The target is the mannose-specific IIB component of a PTS system from the Terrabacteria group.

Target sequence: MIKALHLDDRLIHGQVAISWTRFLDANVLLVINDEIMKNEMRKKALKMAVPPGVKYGFRGVEEGIAFLNGPESQKYRIMALVSTPVDAAKVCKGVNGIERLTVGGVRKKADYITDNLNLTKEDVEALLSVVEAGIPVGMLPTPRDKFVNLEKLLRKASENREG

Starting minibinder sequence: SVERRLSYGWLLRAIPLLYEFLRELERMIKEGAPEEEQEKLIDTIEDVIEDAQEAIEDNGFYQHRKEVKEIEERYLRLKRRVKKMFA

This is the structural model for those sequences.
């Protein structure tokens, strides 16, 4: 079963992987990313961050959605990771039973909005589509942080860019 | 160890992996690999260096501080070559 869907453009990184898997009691980290399927060096780096006793997997977006909706995924306690708002939206809408989207950071492109959250117009639209689907979207860089709902910020960002 | 920090074992594996990545980036520069491929490896190297620096400073692995700094300096020189090549 899926325990969390987390958006972070670094996917798995050390402190996040350790704190999240412990908090969720997750036994699988599932990276859902089309580009990672062709990037062996990034896979090597990500695998080093996986805690002892936790399994990991890499799947493209469509295969990841199909796996999470399938019976095989029910055997595990899965933390799923996406690296872009567009992929997060696809997974949120494609996978049954996603209760919320947590955001760790999106840092590498777009206008600066807050620490660790830089979003393009496309990114804002993608995250708003998750909100419109009835799925809360919030900043939660670590499990000990407070879930900070992003709906108001996303709507303000969308209105400013329409003008 | 506490759940919020990277182990010493992780750091000992990260250092040789960083050398492997630097050699590969240097090879890509020499061979003229596509900019997108070079940028992907740059992003990966930066992520691992950041984690290594956090491991050193948060967990007290200070005996590796000089080596990781030297890795970062070599990385920055390679990154500047990539930026110059595609400027």
């Amino acid at each position: 079963m899926i325990k969390a869907l987390h958006l972070d453009d670094r996917l798995i990184h050390g402190q996040v992987a350790i704190s999240w898997t412990r908090f969720l009691d997750a036994n699988v980290l599932l990276v859902i990313n089309d580009e990672i399927m062709k990037n062996e060096m990034r896979k090597k780096a990500l695998k080093m961050a996986v805690p002892p006793g936790v399994k990991y997997g890499f799947r493209g977006v469509e295969e990841g959605i199909a796996f999470l909706n399938g019976p095989e995924s029910q055997k595990y306690r899965i933390m799923a990771l996406v690296s872009t708002p567009v992929d997060a939206a696809k997974v949120c809408k494609g996978v049954n039973g996603i209760e919320r989207l947590t955001v760790g950071g999106v840092r590498k492109k777009a206008d600066y909005i807050t620490d660790n959250l830089n979003l393009t117009k496309e990114d804002v639209e993608a995250l708003l589509s998750v909100v419109e689907a009835g799925i809360p979207v919030g900043m939660l860089p670590t499990p000990r942080d407070k879930f900070v709902n992003l709906e108001k910020l996303l709507r303000k960002a969308s209105e400013n860019r329409e003008g | 160890s506490v759940e919020r920090r990277l182990s010493y074992g992780w750091l000992l594996r990260a250092i040789p992996l960083l050398y492997e990545f630097l050699r590969e980036l240097e090879r890509m520069i020499k061979e003229g690999a596509p900019e997108e491929e070079q940028e992907k490896l740059i992003d990966t190297i930066e992520d691992v260096i950041e984690d290594a620096q956090e491991a050193i400073e948060d967990n007290g692995f200070y005996q590796h501080r000089k080596e990781v700094k030297e890795i970062e300096e070599r990385y920055l020189r390679l990154k500047r070559r990539v930026k110059k090549m595609f400027a």

All structures and effects on binding described here come from computation, not from measurement.

The first step makes the edit E24W in helix 1 of the binder, and it is predicted to be strongly deleterious. E24 rests against target M41, whereas with tryptophan in its place the binder cannot be positioned on the target with confidence. The large ring may not fit beside M41, but there are no reliable new contacts to confirm this. The starting design remains the parent sequence, the one on which the next edit is made.

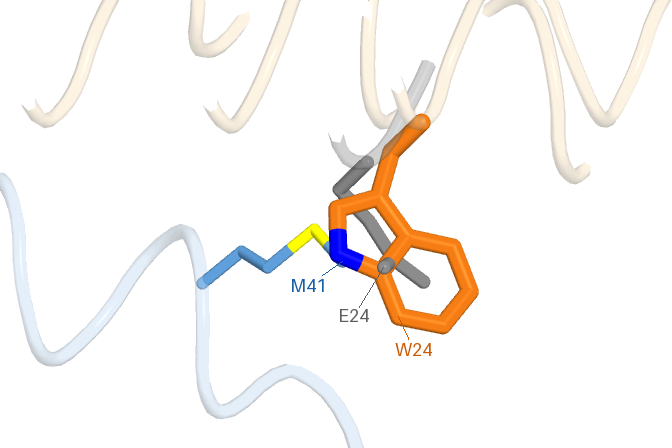
The edit E24W is shown near target M41, with the old side chain in gray, the new one in orange and the target residue in blue. These views use one predicted model apiece and draw its polar contacts as dashes; a bond that most other predictions lack is treated as absent in the text.

Next comes T44V in helix 2, and the predicted effect is positive. Threonine only grazes target M41, R42 and A45, while valine packs against M41 and R42. Nearby, binder K40 gains a hydrogen bond to the backbone of target K38, and binder D47 gains a salt bridge to target R42. Valine keeps the shape of threonine but replaces its hydroxyl with a methyl group, which probably suits the methionine and the hydrocarbon stem of the arginine. T44V joins the parent sequence.

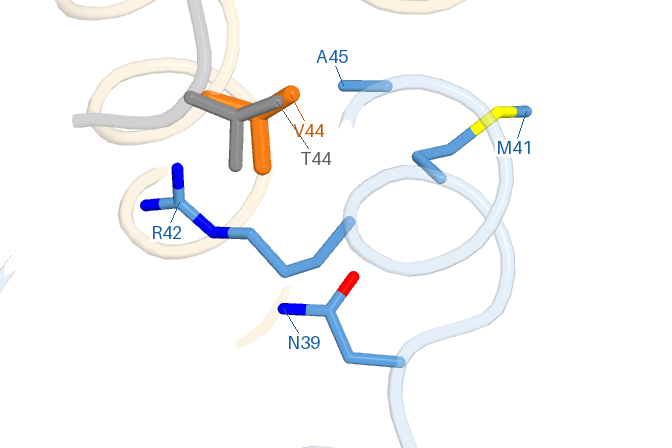
T44V is shown among target N39, M41, R42 and A45.

The edit A87Q, in the loop at the binder's C terminus, is predicted to be neutral. Neither alanine nor glutamine keeps up a contact with the target, so the added amide appears to have no partner there. The parent sequence retains A87.

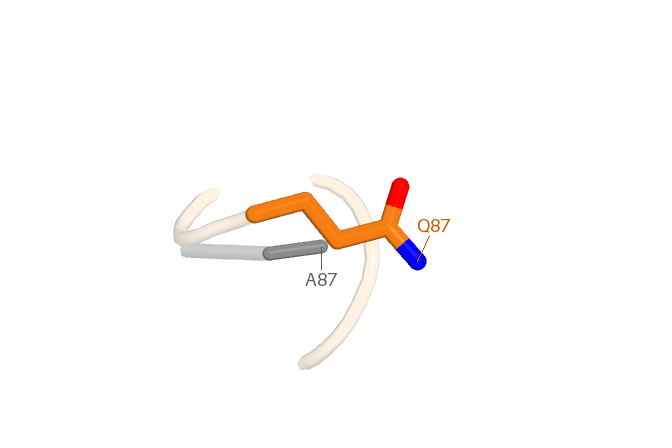
A87Q is shown with the old binder overlaid on the new pose and no target residue close enough to draw.

Returning to helix 2, V44I gives a variant that is far inferior by the score. Isoleucine lies against target M41 and R42 as valine does, but binder F21 loses its contact with target K44, and binder K40 loses its hydrogen bond to the backbone of target K38. One extra carbon may be enough to push the surfaces apart, so an edit can preserve its own contacts while disturbing others. V44 stays.

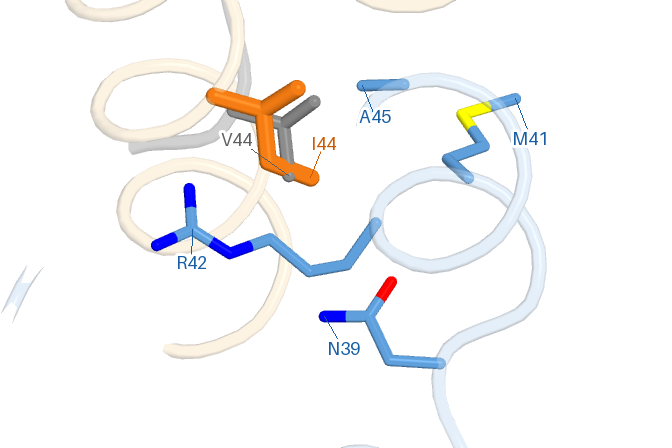
V44I appears with target N39, M41, R42 and A45.

For K40M, a turn earlier in the same helix, the predicted effect is strongly negative. Lysine donates a hydrogen bond to the backbone of target K38. Methionine has a similar length but no donor in its side chain, and it leans on target N39 instead. Binder F21 also parts from target K44. The new packing seems a poor substitute for the polar link, and K40 is kept.

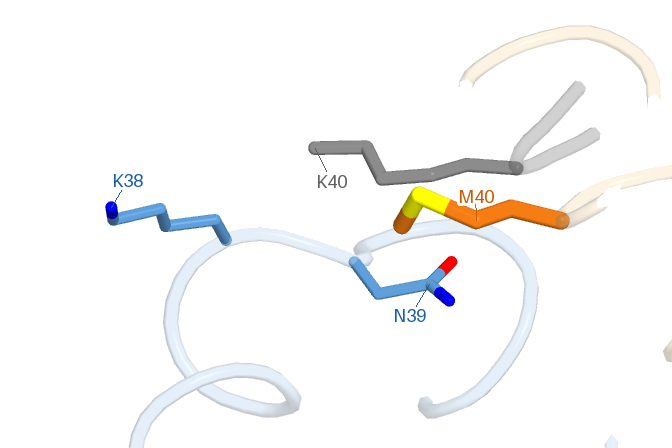
K40M is drawn beside target K38 and N39.

The following step, R4I near the start of helix 1, is predicted to be deleterious. The long arginine reaches target T142, whereas isoleucine only brushes target I18. Farther away, binder F21 loses its packing with target K44, and binder K40 its bond to the backbone of target K38. Such distant losses suggest a small change in how the whole binder sits. The edit is dropped.

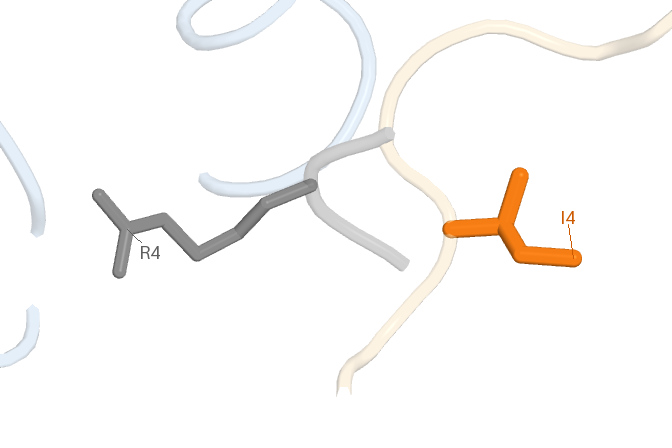
R4I is shown with the old binder superposed on the new pose, without any target residue near enough to include.

Placing an aromatic ring in helix 2 with V44F is predicted to be highly deleterious. Valine fits against target M41 and R42, but the phenylalanine variant yields no dependable pose. Taken with the isoleucine result, this suggests that the site has little room for anything larger than valine, which remains in the parent sequence.

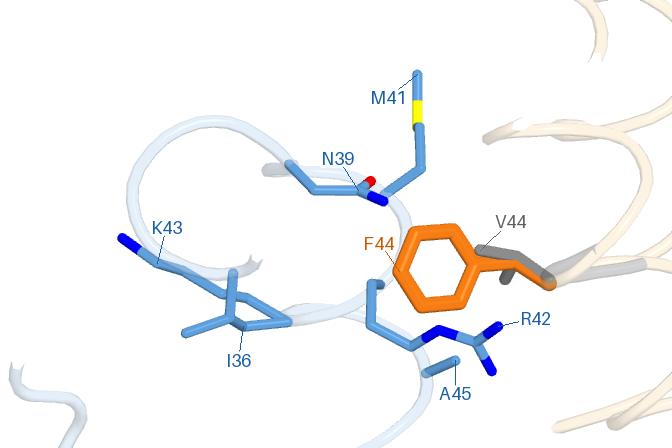
The V44F variant is laid onto the parent's pose, with target I36, N39, M41, R42, K43 and A45 drawn.

With K40N, also in helix 2, the design is inferior by the score. The hydrogen bond to the backbone of target K38 disappears, and asparagine makes only glancing contact with target N39. Binder D51 gains a hydrogen bond to the backbone of target G14, while binder L17 loses touch with target A45. Asparagine is a donor but is short, and methionine is long but is not a donor, so the position seems to need both properties. The lysine stays.

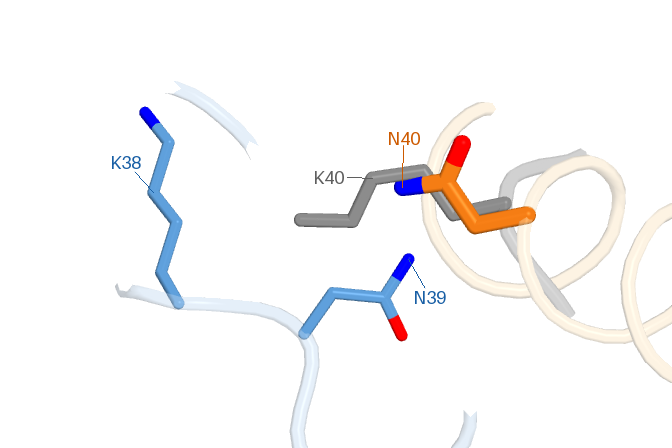
K40N is seen next to target K38 and N39.

Farther along helix 2, E54M leaves predicted binding essentially unchanged. In this comparison neither glutamate nor methionine has a lasting contact with the target, which may be why exchanging a charge for a hydrophobic chain matters so little. The edit is not carried forward.

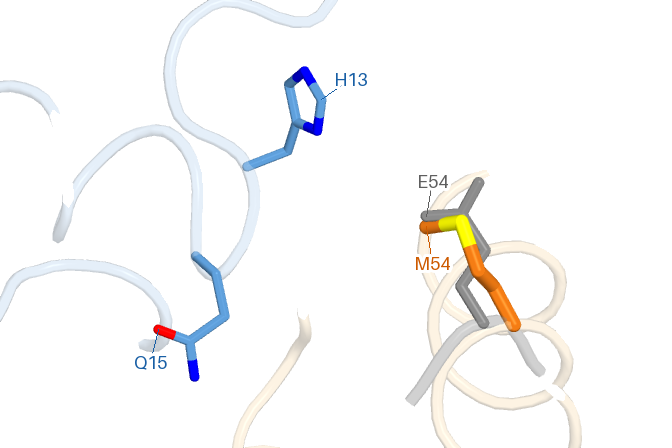
E54M is shown with target H13 and Q15.

The predicted effect of V44Q is large and negative. Where valine packs against target M41 and R42, glutamine brings a longer chain with a polar tip, and the placement of the binder becomes uncertain. Threonine, isoleucine, phenylalanine and glutamine all fall behind valine, which points to a site that prefers a side chain both small and nonpolar. The parent sequence is unchanged.

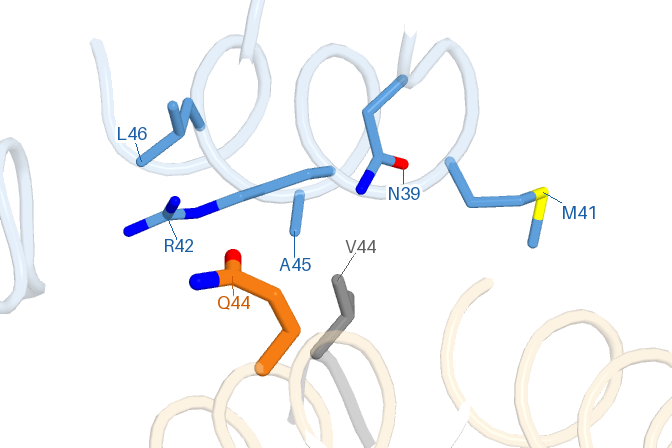
V44Q is drawn with target N39, M41, R42, A45 and L46.

At the neighboring position in helix 2, D43W is predicted to be strongly deleterious. Aspartate only skims target R42, and tryptophan finds no consistent contact. However, both links that arrived with T44V are lost: binder K40 to the backbone of target K38, and binder D47 to target R42. The cause could be the added bulk or the removal of a negative charge beside a basic patch, and this edit cannot separate the two. D43 is retained.

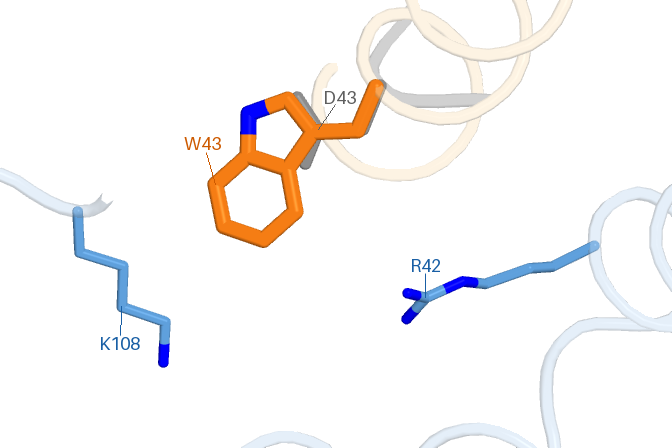
D43W appears alongside target R42 and K108.

In the middle of helix 1, L17D is far inferior to the parent sequence by the score. Leucine lies across target K44, A45 and M48. Aspartate still touches K44 and M48 and even forms a salt bridge with K44, but it gives up A45, and the binder shifts. Binder L6 and D47 pick up contacts with target Q15 and H13, respectively. Meanwhile binder F21 leaves target A45, binder K40 releases the backbone of target K38, and binder D51 loses its salt bridge to target R10. Holding a short, charged side chain against a largely nonpolar surface probably costs more than the new salt bridge returns. L17 stays.

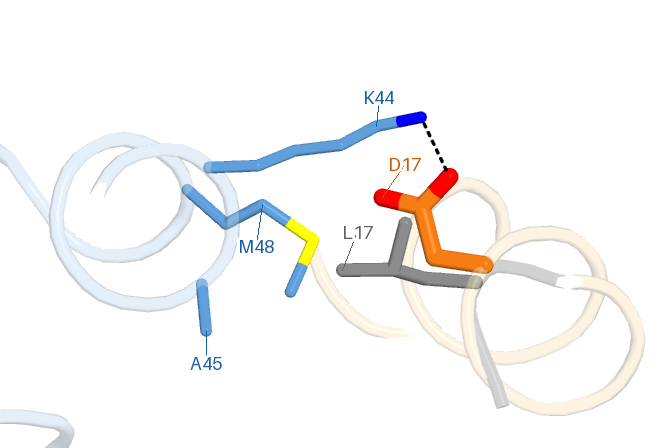
L17D is shown against target K44, A45 and M48.

The next step introduces V2E at the beginning of helix 1 and is predicted to be beneficial. Valine has no regular partner on the target, whereas glutamate lies against target R22 and forms a salt bridge with it. Binder E3 and L6 gain packing with target I18, and binder W10 with target G14, although binder F21 loses target K44. The charge pair plausibly draws this end of the helix closer to the target. The parent sequence now carries V2E and T44V.

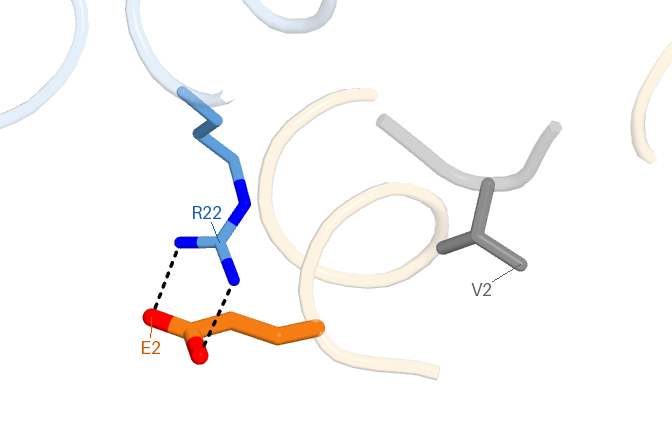
V2E is shown near target R22, with the old binder overlaid on the new pose.

Reversing that charge with E2R has a strongly negative predicted effect. The salt bridge and packing with target R22 vanish, and the new arginine settles on no other target residue. Binder E3 and L6 lose target I18, binder W10 loses target G14, and L6 returns to G14. Most of the changes brought by V2E are thus undone, as might be expected when attraction to R22 gives way to repulsion. E2 is kept.

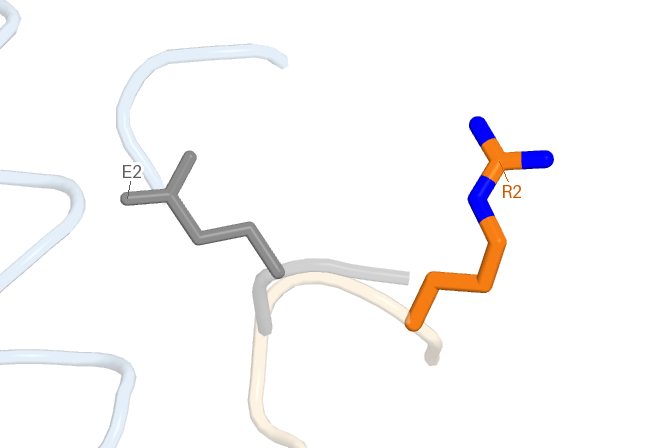
E2R is shown with the old binder laid onto the new pose and no target residue within drawing range.

The edit L17R in helix 1 is predicted to be neutral. Of leucine's packing with target K44, A45 and M48, arginine preserves only that with M48, and it puts a positive charge close to K44. In apparent compensation, binder F21 regains target K44, binder V48 meets target M48, and binder D51 meets target G14. Unlike aspartate, arginine has a long hydrocarbon stem that may cover the nonpolar surface while holding its charge farther out. With no clear gain, the parent sequence keeps L17.

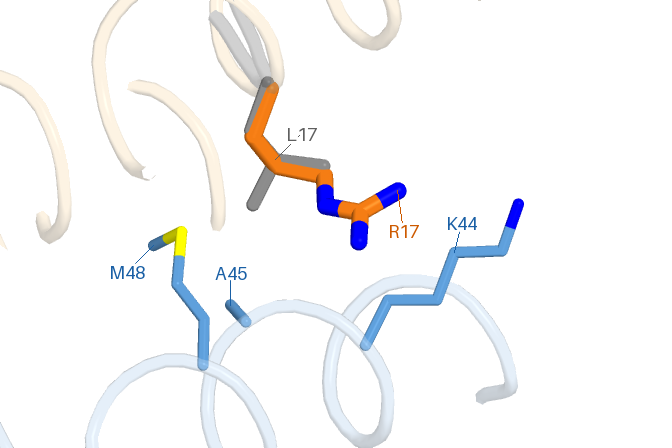
L17R is drawn with target K44, A45 and M48.

Back at the start of helix 1, E2K is predicted to be severely deleterious. Lysine does not replace glutamate's hold on target R22 with any stable contact. As with arginine, binder E3 and L6 come away from target I18, and binder W10 from target G14, which L6 touches instead. Two different basic residues give the same pattern, suggesting that charge matters more here than shape. The glutamate stays.

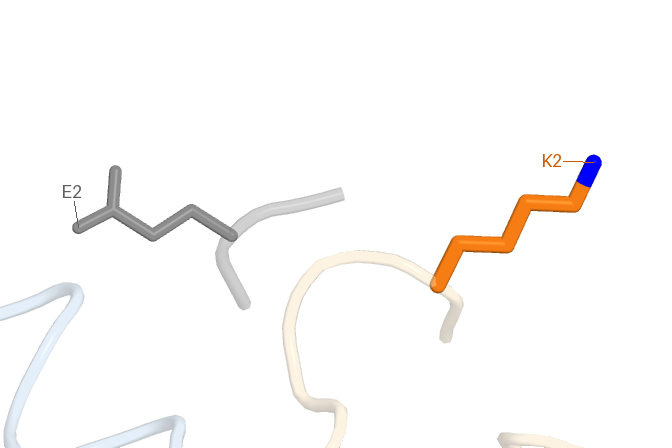
E2K is shown with the old binder superposed on the new pose, and no target residue lies near enough to appear.

Exchanging one aromatic residue for another in helix 1, W10Y gives a design that is superior by the score. Tyrosine touches the same target residues as tryptophan, G14, A49 and M48, and binder K40 gains contact with target N39. The smaller ring may sit more comfortably on this patch, though the contacts alone do little to explain the gain. W10Y enters the parent sequence.

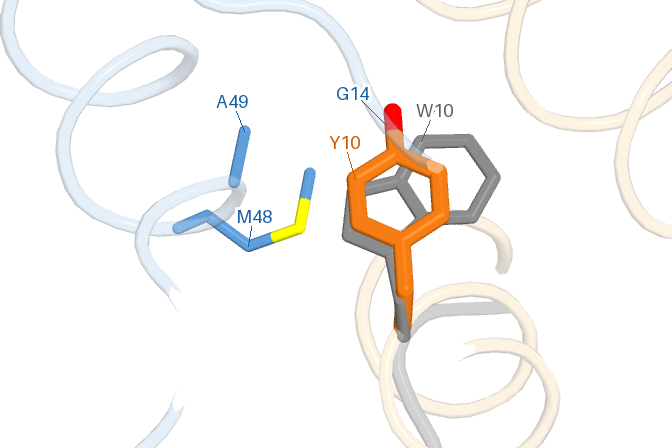
W10Y is seen among target G14, M48 and A49.

At the same position, Y10M is predicted to make no appreciable difference. Methionine keeps target G14 and M48 but not A49. Binder S7 gains packing and a hydrogen bond with target Q15, and the backbone of binder D47 forms a hydrogen bond to target R10. Against this, binder R13 loses its packing with target M48, and binder L17 and F21 both lose target A45. The gains and losses appear to balance, so a ring does not seem essential. Y10 is retained.

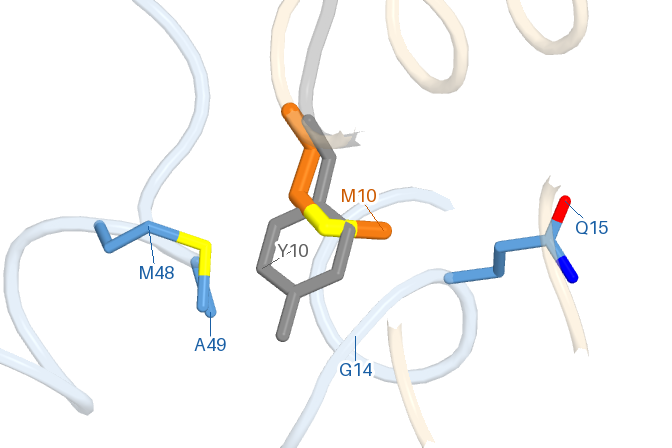
Y10M is shown with target G14, Q15, M48 and A49.

The best design overall combines V2E, W10Y and T44V. It is far superior to the starting design by the score, and its interface is predicted with confidence.

Final sequence: SEERRLSYGYLLRAIPLLYEFLRELERMIKEGAPEEEQEKLIDVIEDVIEDAQEAIEDNGFYQHRKEVKEIEERYLRLKRRVKKMFA

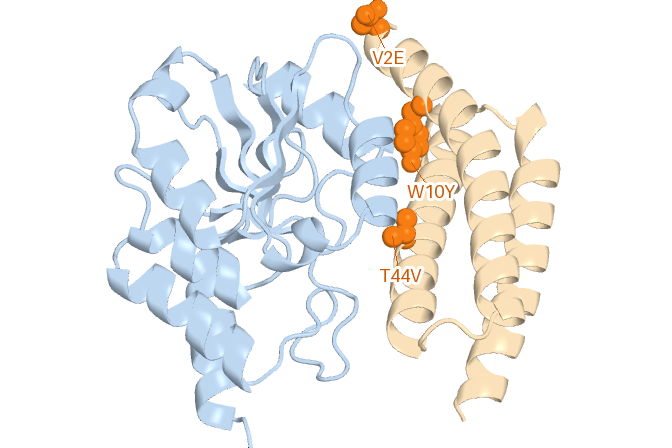
The whole final complex is shown with the target in pale blue, the binder in pale orange and the side chains from V2E, W10Y and T44V as orange spheres.

The predictions favor a binder that covers target M41, A45 and M48 with mostly nonpolar side chains, supplied here by binder Y10, A14, L17, F21, L41 and V44. Position 44 is especially selective, preferring compact valine to every polar or larger residue tried. At position 10, tyrosine is favored over tryptophan, and methionine does about as well as tyrosine. Position 17 accepts leucine or arginine, both of which offer a substantial stretch of hydrocarbon.

Around this core, the predictions favor acidic residues facing the target's basic ones. In the final model, binder E2 rests against target R22, while binder E3 forms salt bridges with target R22 and R144. Binder E20 pairs with target K44, and binder D47 with target R42 and K108. Binder E50, D51 and E54 all pair with target R10, although E54 could be replaced without a clear penalty in an earlier parent sequence. Binder position 40 is best served by lysine, a long donor that reaches the backbone of target K38.

The changes to avoid in the binder, by these predictions, are a positive charge at position 2, isoleucine in place of R4, aspartate at 17, tryptophan at 24 or 43, methionine or asparagine at 40, and side chains larger or more polar than valine at 44.